Antibody variants against a DNA packaging protein

Our target is a DNA packaging protein, or possibly one domain of it. The site we care about is mostly helical, with two adjoining loops, and it mixes small glycines and alanines with glutamines, arginines and a few hydrophobic side chains.

Here is the target sequence: MLTLDVEEVKARIRVDHDFDDDEIEGLIQASEQQIQGAVSGYGQADQFYKDNNLYRLAVINQVGHHYENRSTTSQFQRHNVSQSSLALIQTLRGAYARWKSDASNTE

And here is the antibody Fv we start from: VH: QITLKESGPTLVKPTQTLTLTCTVSGFSVEDSIVHWIRQPPGKALEWLGVIFFFDLKIYNAAFMSRLTITKDNSKNQVVLTMNNMDPVDTATYYCAREDEDTDALDYWGQGTLVTVSS VL: DIQMTQSPSSLSASVGDRVTITCKASQDIVKSLAWYQQKPGKAPKLLIYDADSLETGVPDRFSGSGYGTDFTFTISSLQPEDIATYFCQQSWLYPLTFGQGTKLEIK

Backbone model:
């Protein structure tokens, strides 16, 4: 449900080789944790993220940001969110708050 | 009860690096969202940046090149590092917690005045 | 960046007066606005979140209203302990931005 396809992500970030597949898989998992942490924290939110195109785009952008900076930055990333992901995180936080309220009302 | 407290040097020379520590009590920094904000004397508050769950960080573009925010979960602390300090950076520095349900800054530290002069 | 403009910048009123402070956002922020009280030499204290919701433990003489770009903060009956600077803050977009503040004095 939450894990994106490595080949789809590679196409989106324009990687046309298999040399970095294990690294890219790790970046997908880390980026998903970062986006989910900023949007829902520890909330039960799998259904909110399922088939959520804004979430998928935020994760892909974050993977691209990490991949682009994987070998050229200092030993510590000073800035670890892509600019395009920033706007999506803010939109997702608002959408999650509404989704959470609606789920509470129907349960 | 829930508290935050800023600590670090109160006097820094130009070009030096400032390191401030926000020590929190009553909640886990690991499971929290913490902001750094500063207030130059007699001026409006300026937002510096935020650190989220899972170490995601967003910085104000005006400070991005010289700002680092990190968590030390074992000490229940959030650390601000700001390089290349200048007299215009003289301000009271605050850390503040964001309530993830309301997005408001519900608890603030008392603040620490940092003076940058030779 | 979203600019927040407060009016008035300072205000003098008597105990028991109704006090009104306004805050204008440079773009639509829906209801993503908070009001804070800052007493001299002290940290800000959250009073109002989501434009009109009272923070727990805050006296009900404090209230807020507004939607979109125009927001109002009201003290229904001013008390001596309300001497402070009051400011708004938007949380719609990063960077978070604050109003310049309204300094409230008792006559």

I'll mark antibody residues HC for heavy chain and LC for light chain, and residues without a prefix belong to the target. Numbering runs sequentially along each chain. Every structure and every effect on binding here comes from a computational model, and none is measured.

At the start, the second heavy-chain binding loop, CDR-H2, touches the target from Q33 to Y42 and reaches N80 and L86. The third light-chain loop, CDR-L3, lies against L86 and Q90. We compare each variant with the best so far, which I'll call the working design.

We begin with HC Y59->E in CDR-H2 and LC Y94->A in CDR-L3. This variant ranks far lower. In the starting design, HC Y59 only grazes R78 and H79, while LC Y94 rests on L86 and Q90 and makes a backbone hydrogen bond to Q90. The model cannot place the variant reliably. Losing the LC Y94 ring is a plausible cause, but this pair cannot separate the two mutations.

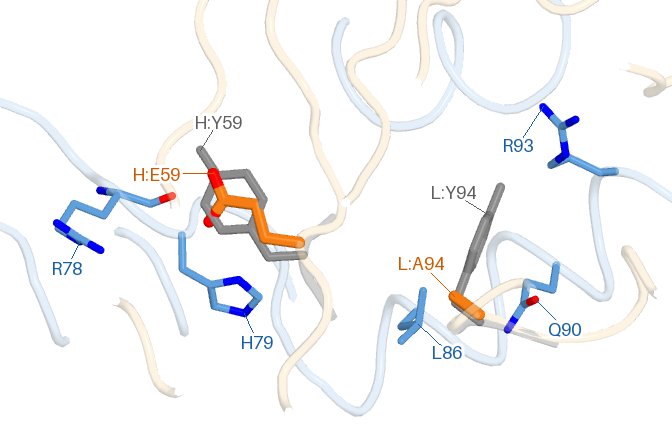
LC Y94->A and HC Y59->E are overlaid on the earlier pose near R78, H79, L86 and Q90, with old side chains gray, new ones orange and target residues blue. Each close-up shows one of several predicted models, with close polar atoms joined by dashes; the text counts only contacts that most of the models share.

Now take LC Y94->H on its own. Predicted binding is about the same, so we keep the tyrosine. Histidine still lies against Q90, though the L86 contact and the backbone hydrogen bond drop out. A smaller aromatic ring seems able to do much of the job.

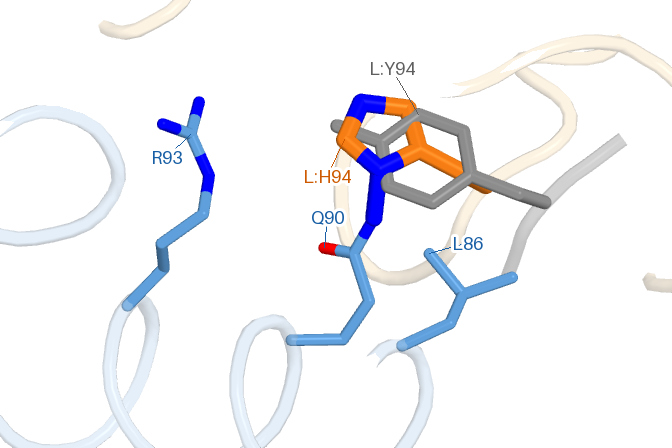
LC Y94->H is shown with L86, Q90 and R93.

Next come two neighbors in CDR-H2, HC F52->W and HC F53->S. Together they are predicted to weaken binding. The original phenylalanines cover a patch of mostly small residues, HC F52 against A38 and HC F53 against G37, G41 and Y42. There is no trustworthy pose for the variant. Tryptophan may be too bulky, serine may cover too little, or both.

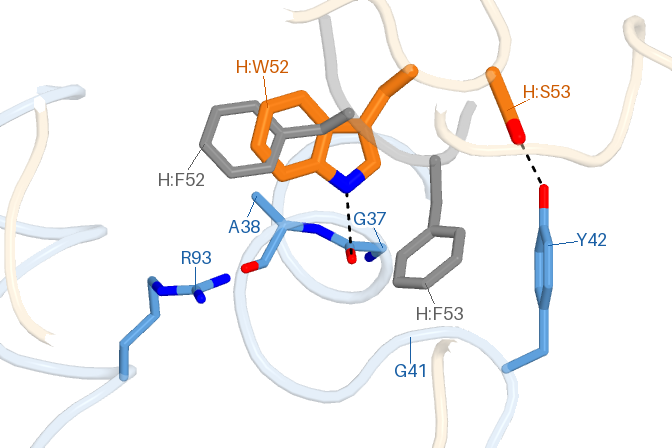
HC F52->W and HC F53->S appear beside G37, A38, G41 and Y42.

HC E30->Q removes a negative charge from CDR-H1. The ranking hardly moves, and the working design stays as it is. Neither side chain makes a lasting contact with the target, which probably explains the indifference.

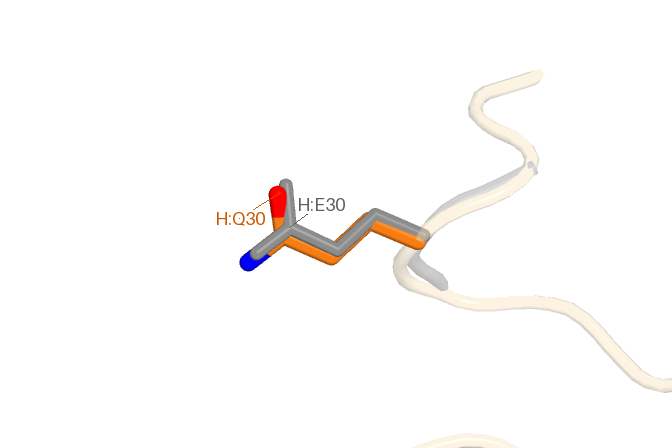
HC E30->Q is shown with the old binder overlaid on the new pose and no target residue close enough to draw.

What about HC F53->Q together with LC K31->E in CDR-L1? This variant is more likely to bind, by the model, and becomes the working design. HC Q53 keeps the contact with Y42 but lets go of G37 and G41, and neighboring HC F54 now also leans on Y42. LC E31 just brushes S101, where the lysine had no stable contact. The gain might come from repacking around Y42, or from reversing a charge near the helix that carries R98. We can't credit either mutation alone.

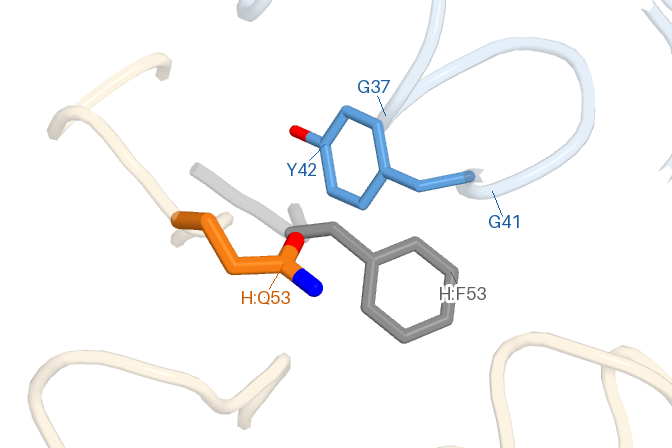
HC F53->Q is shown with G37, G41 and Y42.

On that background we try LC Y94->Q. It is predicted to weaken binding sharply. In the working design, the tyrosine now lies against Q90 and R93, hydrogen bonding to R93 and, through its backbone, to Q90. With glutamine, the model finds no convincing arrangement. Glutamine can form hydrogen bonds too, so, remembering that histidine is tolerated, I infer that the flat ring matters.

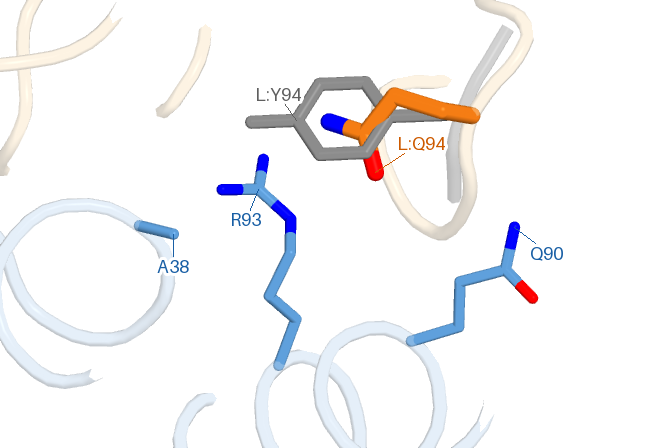
LC Y94->Q appears with A38, Q90 and R93.

HC F52->Y adds a single hydroxyl to a CDR-H2 ring. It ranks higher, and we carry it forward. Both rings sit on G37 and A38, whose small size lets an aromatic side chain approach the helix closely. Elsewhere, LC Y94 picks up L86 and LC W92 loses its contact with R98. The hydroxyl has no evident partner, so the contacts don't really explain the gain.

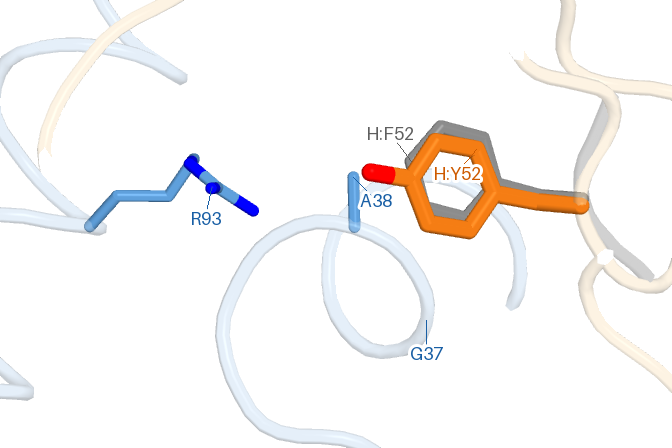
HC F52->Y is shown with G37, A38 and R93.

The next variant pairs LC D28->N in CDR-L1 with LC L96->F in CDR-L3. By the model it is about as likely to bind as the working design, and neither mutation is kept. Neutral asparagine gives up the aspartate's salt bridge and only skims R98. Phenylalanine settles against R93, which leucine scarcely reaches, and LC W92 regains R98. Added packing may offset the lost charge pair, or each change may simply matter little.

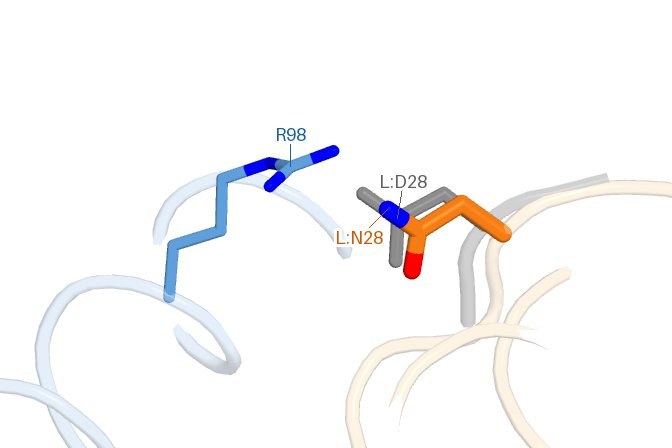
LC D28->N appears beside R98.

Over in CDR-H3, we have HC E100->Y. This one ranks lower. Glutamate touches G41, while tyrosine touches both G41 and Y42, and LC W92 again meets R98. So added contacts need not mean better predicted binding. Perhaps the negative charge is useful, or the ring fits this loop awkwardly, but the contacts leave it unexplained.

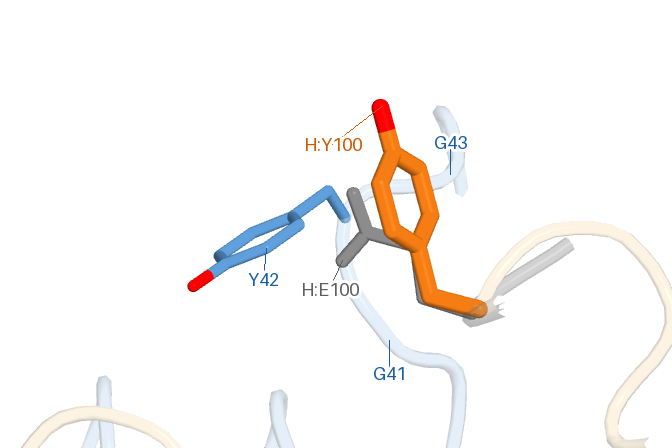
HC E100->Y is shown with G41, Y42 and G43.

Now consider HC Y52->A with LC L93->Y. The model makes this variant far less likely to bind. Beforehand, HC Y52 covers G37 and A38, and LC L93 in CDR-L3 rests on Q90. Afterward, we have no dependable pose to inspect. Alanine could leave a gap over one helix, and tyrosine could crowd the other, but we can't divide the blame.

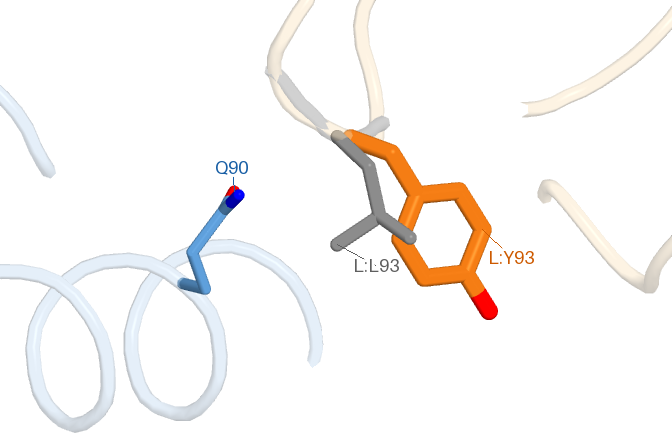
LC L93->Y is overlaid on the earlier pose beside Q90.

HC I58->H is a single mutation in CDR-H2. Predicted binding falls steeply. Isoleucine meets L86, one hydrophobic side chain against another, and with histidine the model no longer settles on a pose. A polar, flat ring is probably a poor replacement for a branched aliphatic group against that leucine.

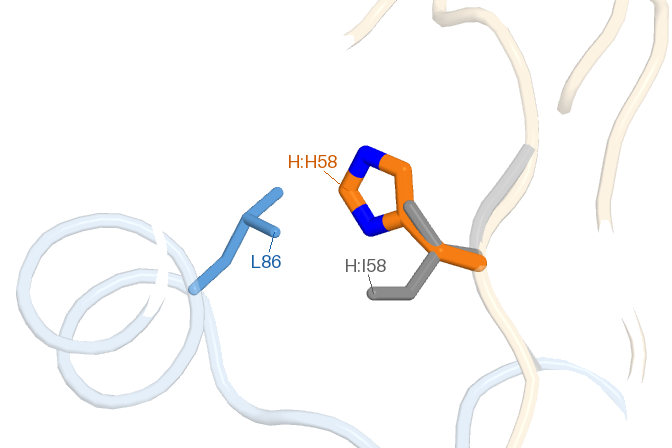
HC I58->H is overlaid on the earlier pose beside L86.

Back in CDR-L3, LC W92->Y exchanges one aromatic for another. It is predicted to strengthen binding, and it joins the working design. Tyrosine lies on G94 and A97 just as tryptophan does, and LC V30 now reaches A97 as well. My reading is that the smaller ring still covers this shallow stretch of helix while letting CDR-L1 come closer.

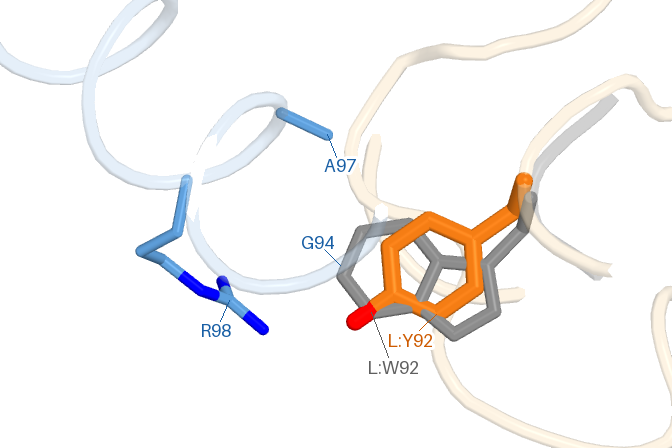
LC W92->Y is shown with G94, A97 and R98.

Next we combine HC Y59->E with LC Y94->D. The pair ranks much lower. By now HC Y59 hydrogen bonds to the backbone of R78 and rests against H79, and glutamate holds neither contact. LC D94 keeps the packing and backbone hydrogen bond with Q90 but loses L86 and R93. In the framework, HC M64 lets go of R78 and H79, and HC T68 loses its bond to R78. New hydrogen bonds, from HC Y52 to R93 and from HC E100 to Q44, evidently don't compensate.

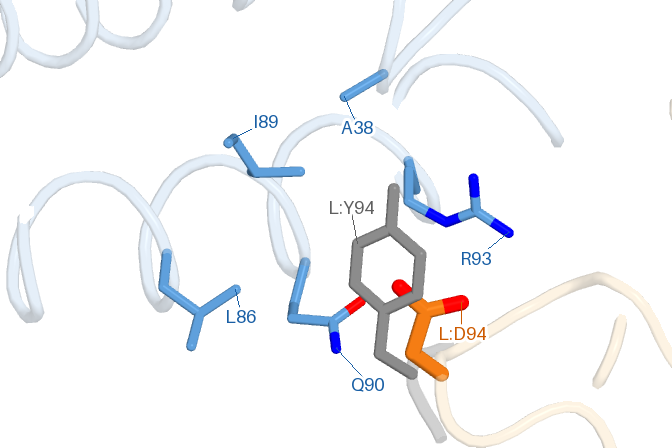
LC Y94->D appears with L86, I89, Q90 and R93.

LC D28->E keeps the charge in CDR-L1 and lengthens the side chain by one carbon. Predicted binding is essentially unchanged, so aspartate stays. The salt bridge to R98 gives way to a glancing contact. As with the asparagine variant, that suggests this bridge contributes little.

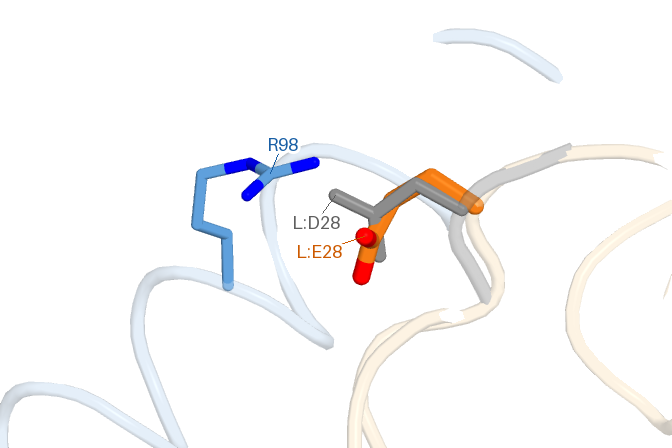
LC D28->E is shown beside R98.

Then there is HC Y59->E by itself. It is less likely to bind, by the model. The tyrosine's contacts with R78 and H79 disappear, and the effect spreads along CDR-H2: HC K57 loses its hydrogen bonds to Q77 and N80, and HC F54 leaves Y42. HC E100 gains a contact with Y42 and LC E31 a hydrogen bond to S101, but apparently these can't replace a tyrosine that helps seat the loop. The drop is smaller than when LC Y94->D accompanies it, which implies that the aspartate adds a cost of its own.

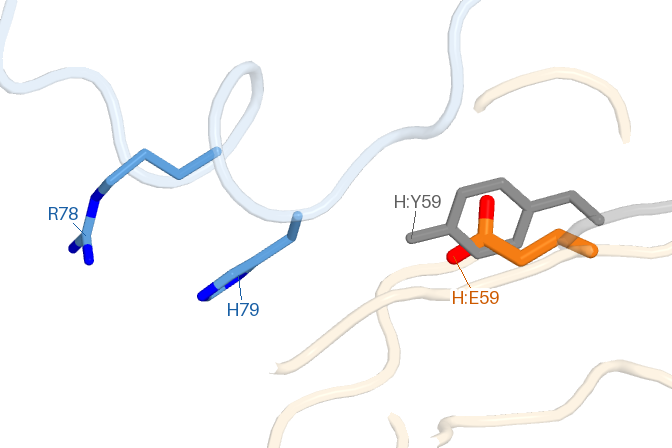
HC Y59->E is shown with R78 and H79.

The best design of the series carries HC F52->Y, HC F53->Q, LC K31->E and LC W92->Y. It ranks far higher than the start, and its interface is predicted with confidence.

Here is its sequence: VH: QITLKESGPTLVKPTQTLTLTCTVSGFSVEDSIVHWIRQPPGKALEWLGVIYQFDLKIYNAAFMSRLTITKDNSKNQVVLTMNNMDPVDTATYYCAREDEDTDALDYWGQGTLVTVSS VL: DIQMTQSPSSLSASVGDRVTITCKASQDIVESLAWYQQKPGKAPKLLIYDADSLETGVPDRFSGSGYGTDFTFTISSLQPEDIATYFCQQSYLYPLTFGQGTKLEIK

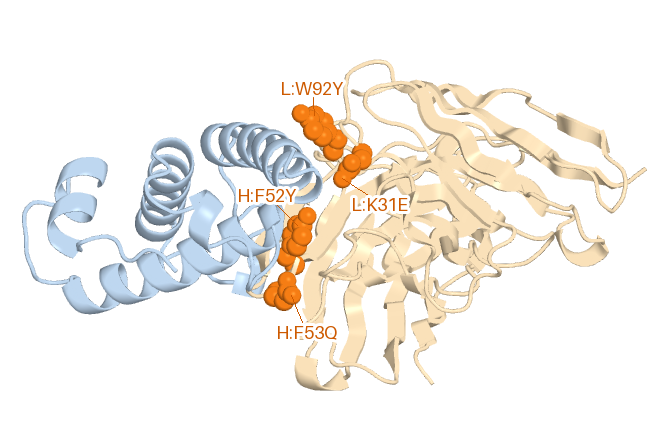
The whole final complex has the target in pale blue and the binder in pale orange, with side chains that differ from the start as orange spheres.

So what does this target want from a binder? The predictions favor aromatic rings of moderate size over its small helical residues: tyrosine at HC 52 on G37 and A38, and tyrosine at LC 92 on G94 and A97. They favor a ring at LC 94, where tyrosine spans L86, Q90 and R93 and histidine is tolerated in the starting design. They also favor hydrophobic isoleucine at HC 58 against L86, and tyrosine at HC 59 against the R78 and H79 loop. Glutamine at HC 53 and glutamate at LC 31 are supported only as a pair, while the charges at HC 30 and LC 28 seem to matter little.

By the same predictions, avoid glutamine or aspartate at LC 94, histidine at HC 58, glutamate at HC 59 and tyrosine at HC 100. On this surface, the model appears to reward well-fitted rings and hydrophobic packing more than a salt bridge to R98.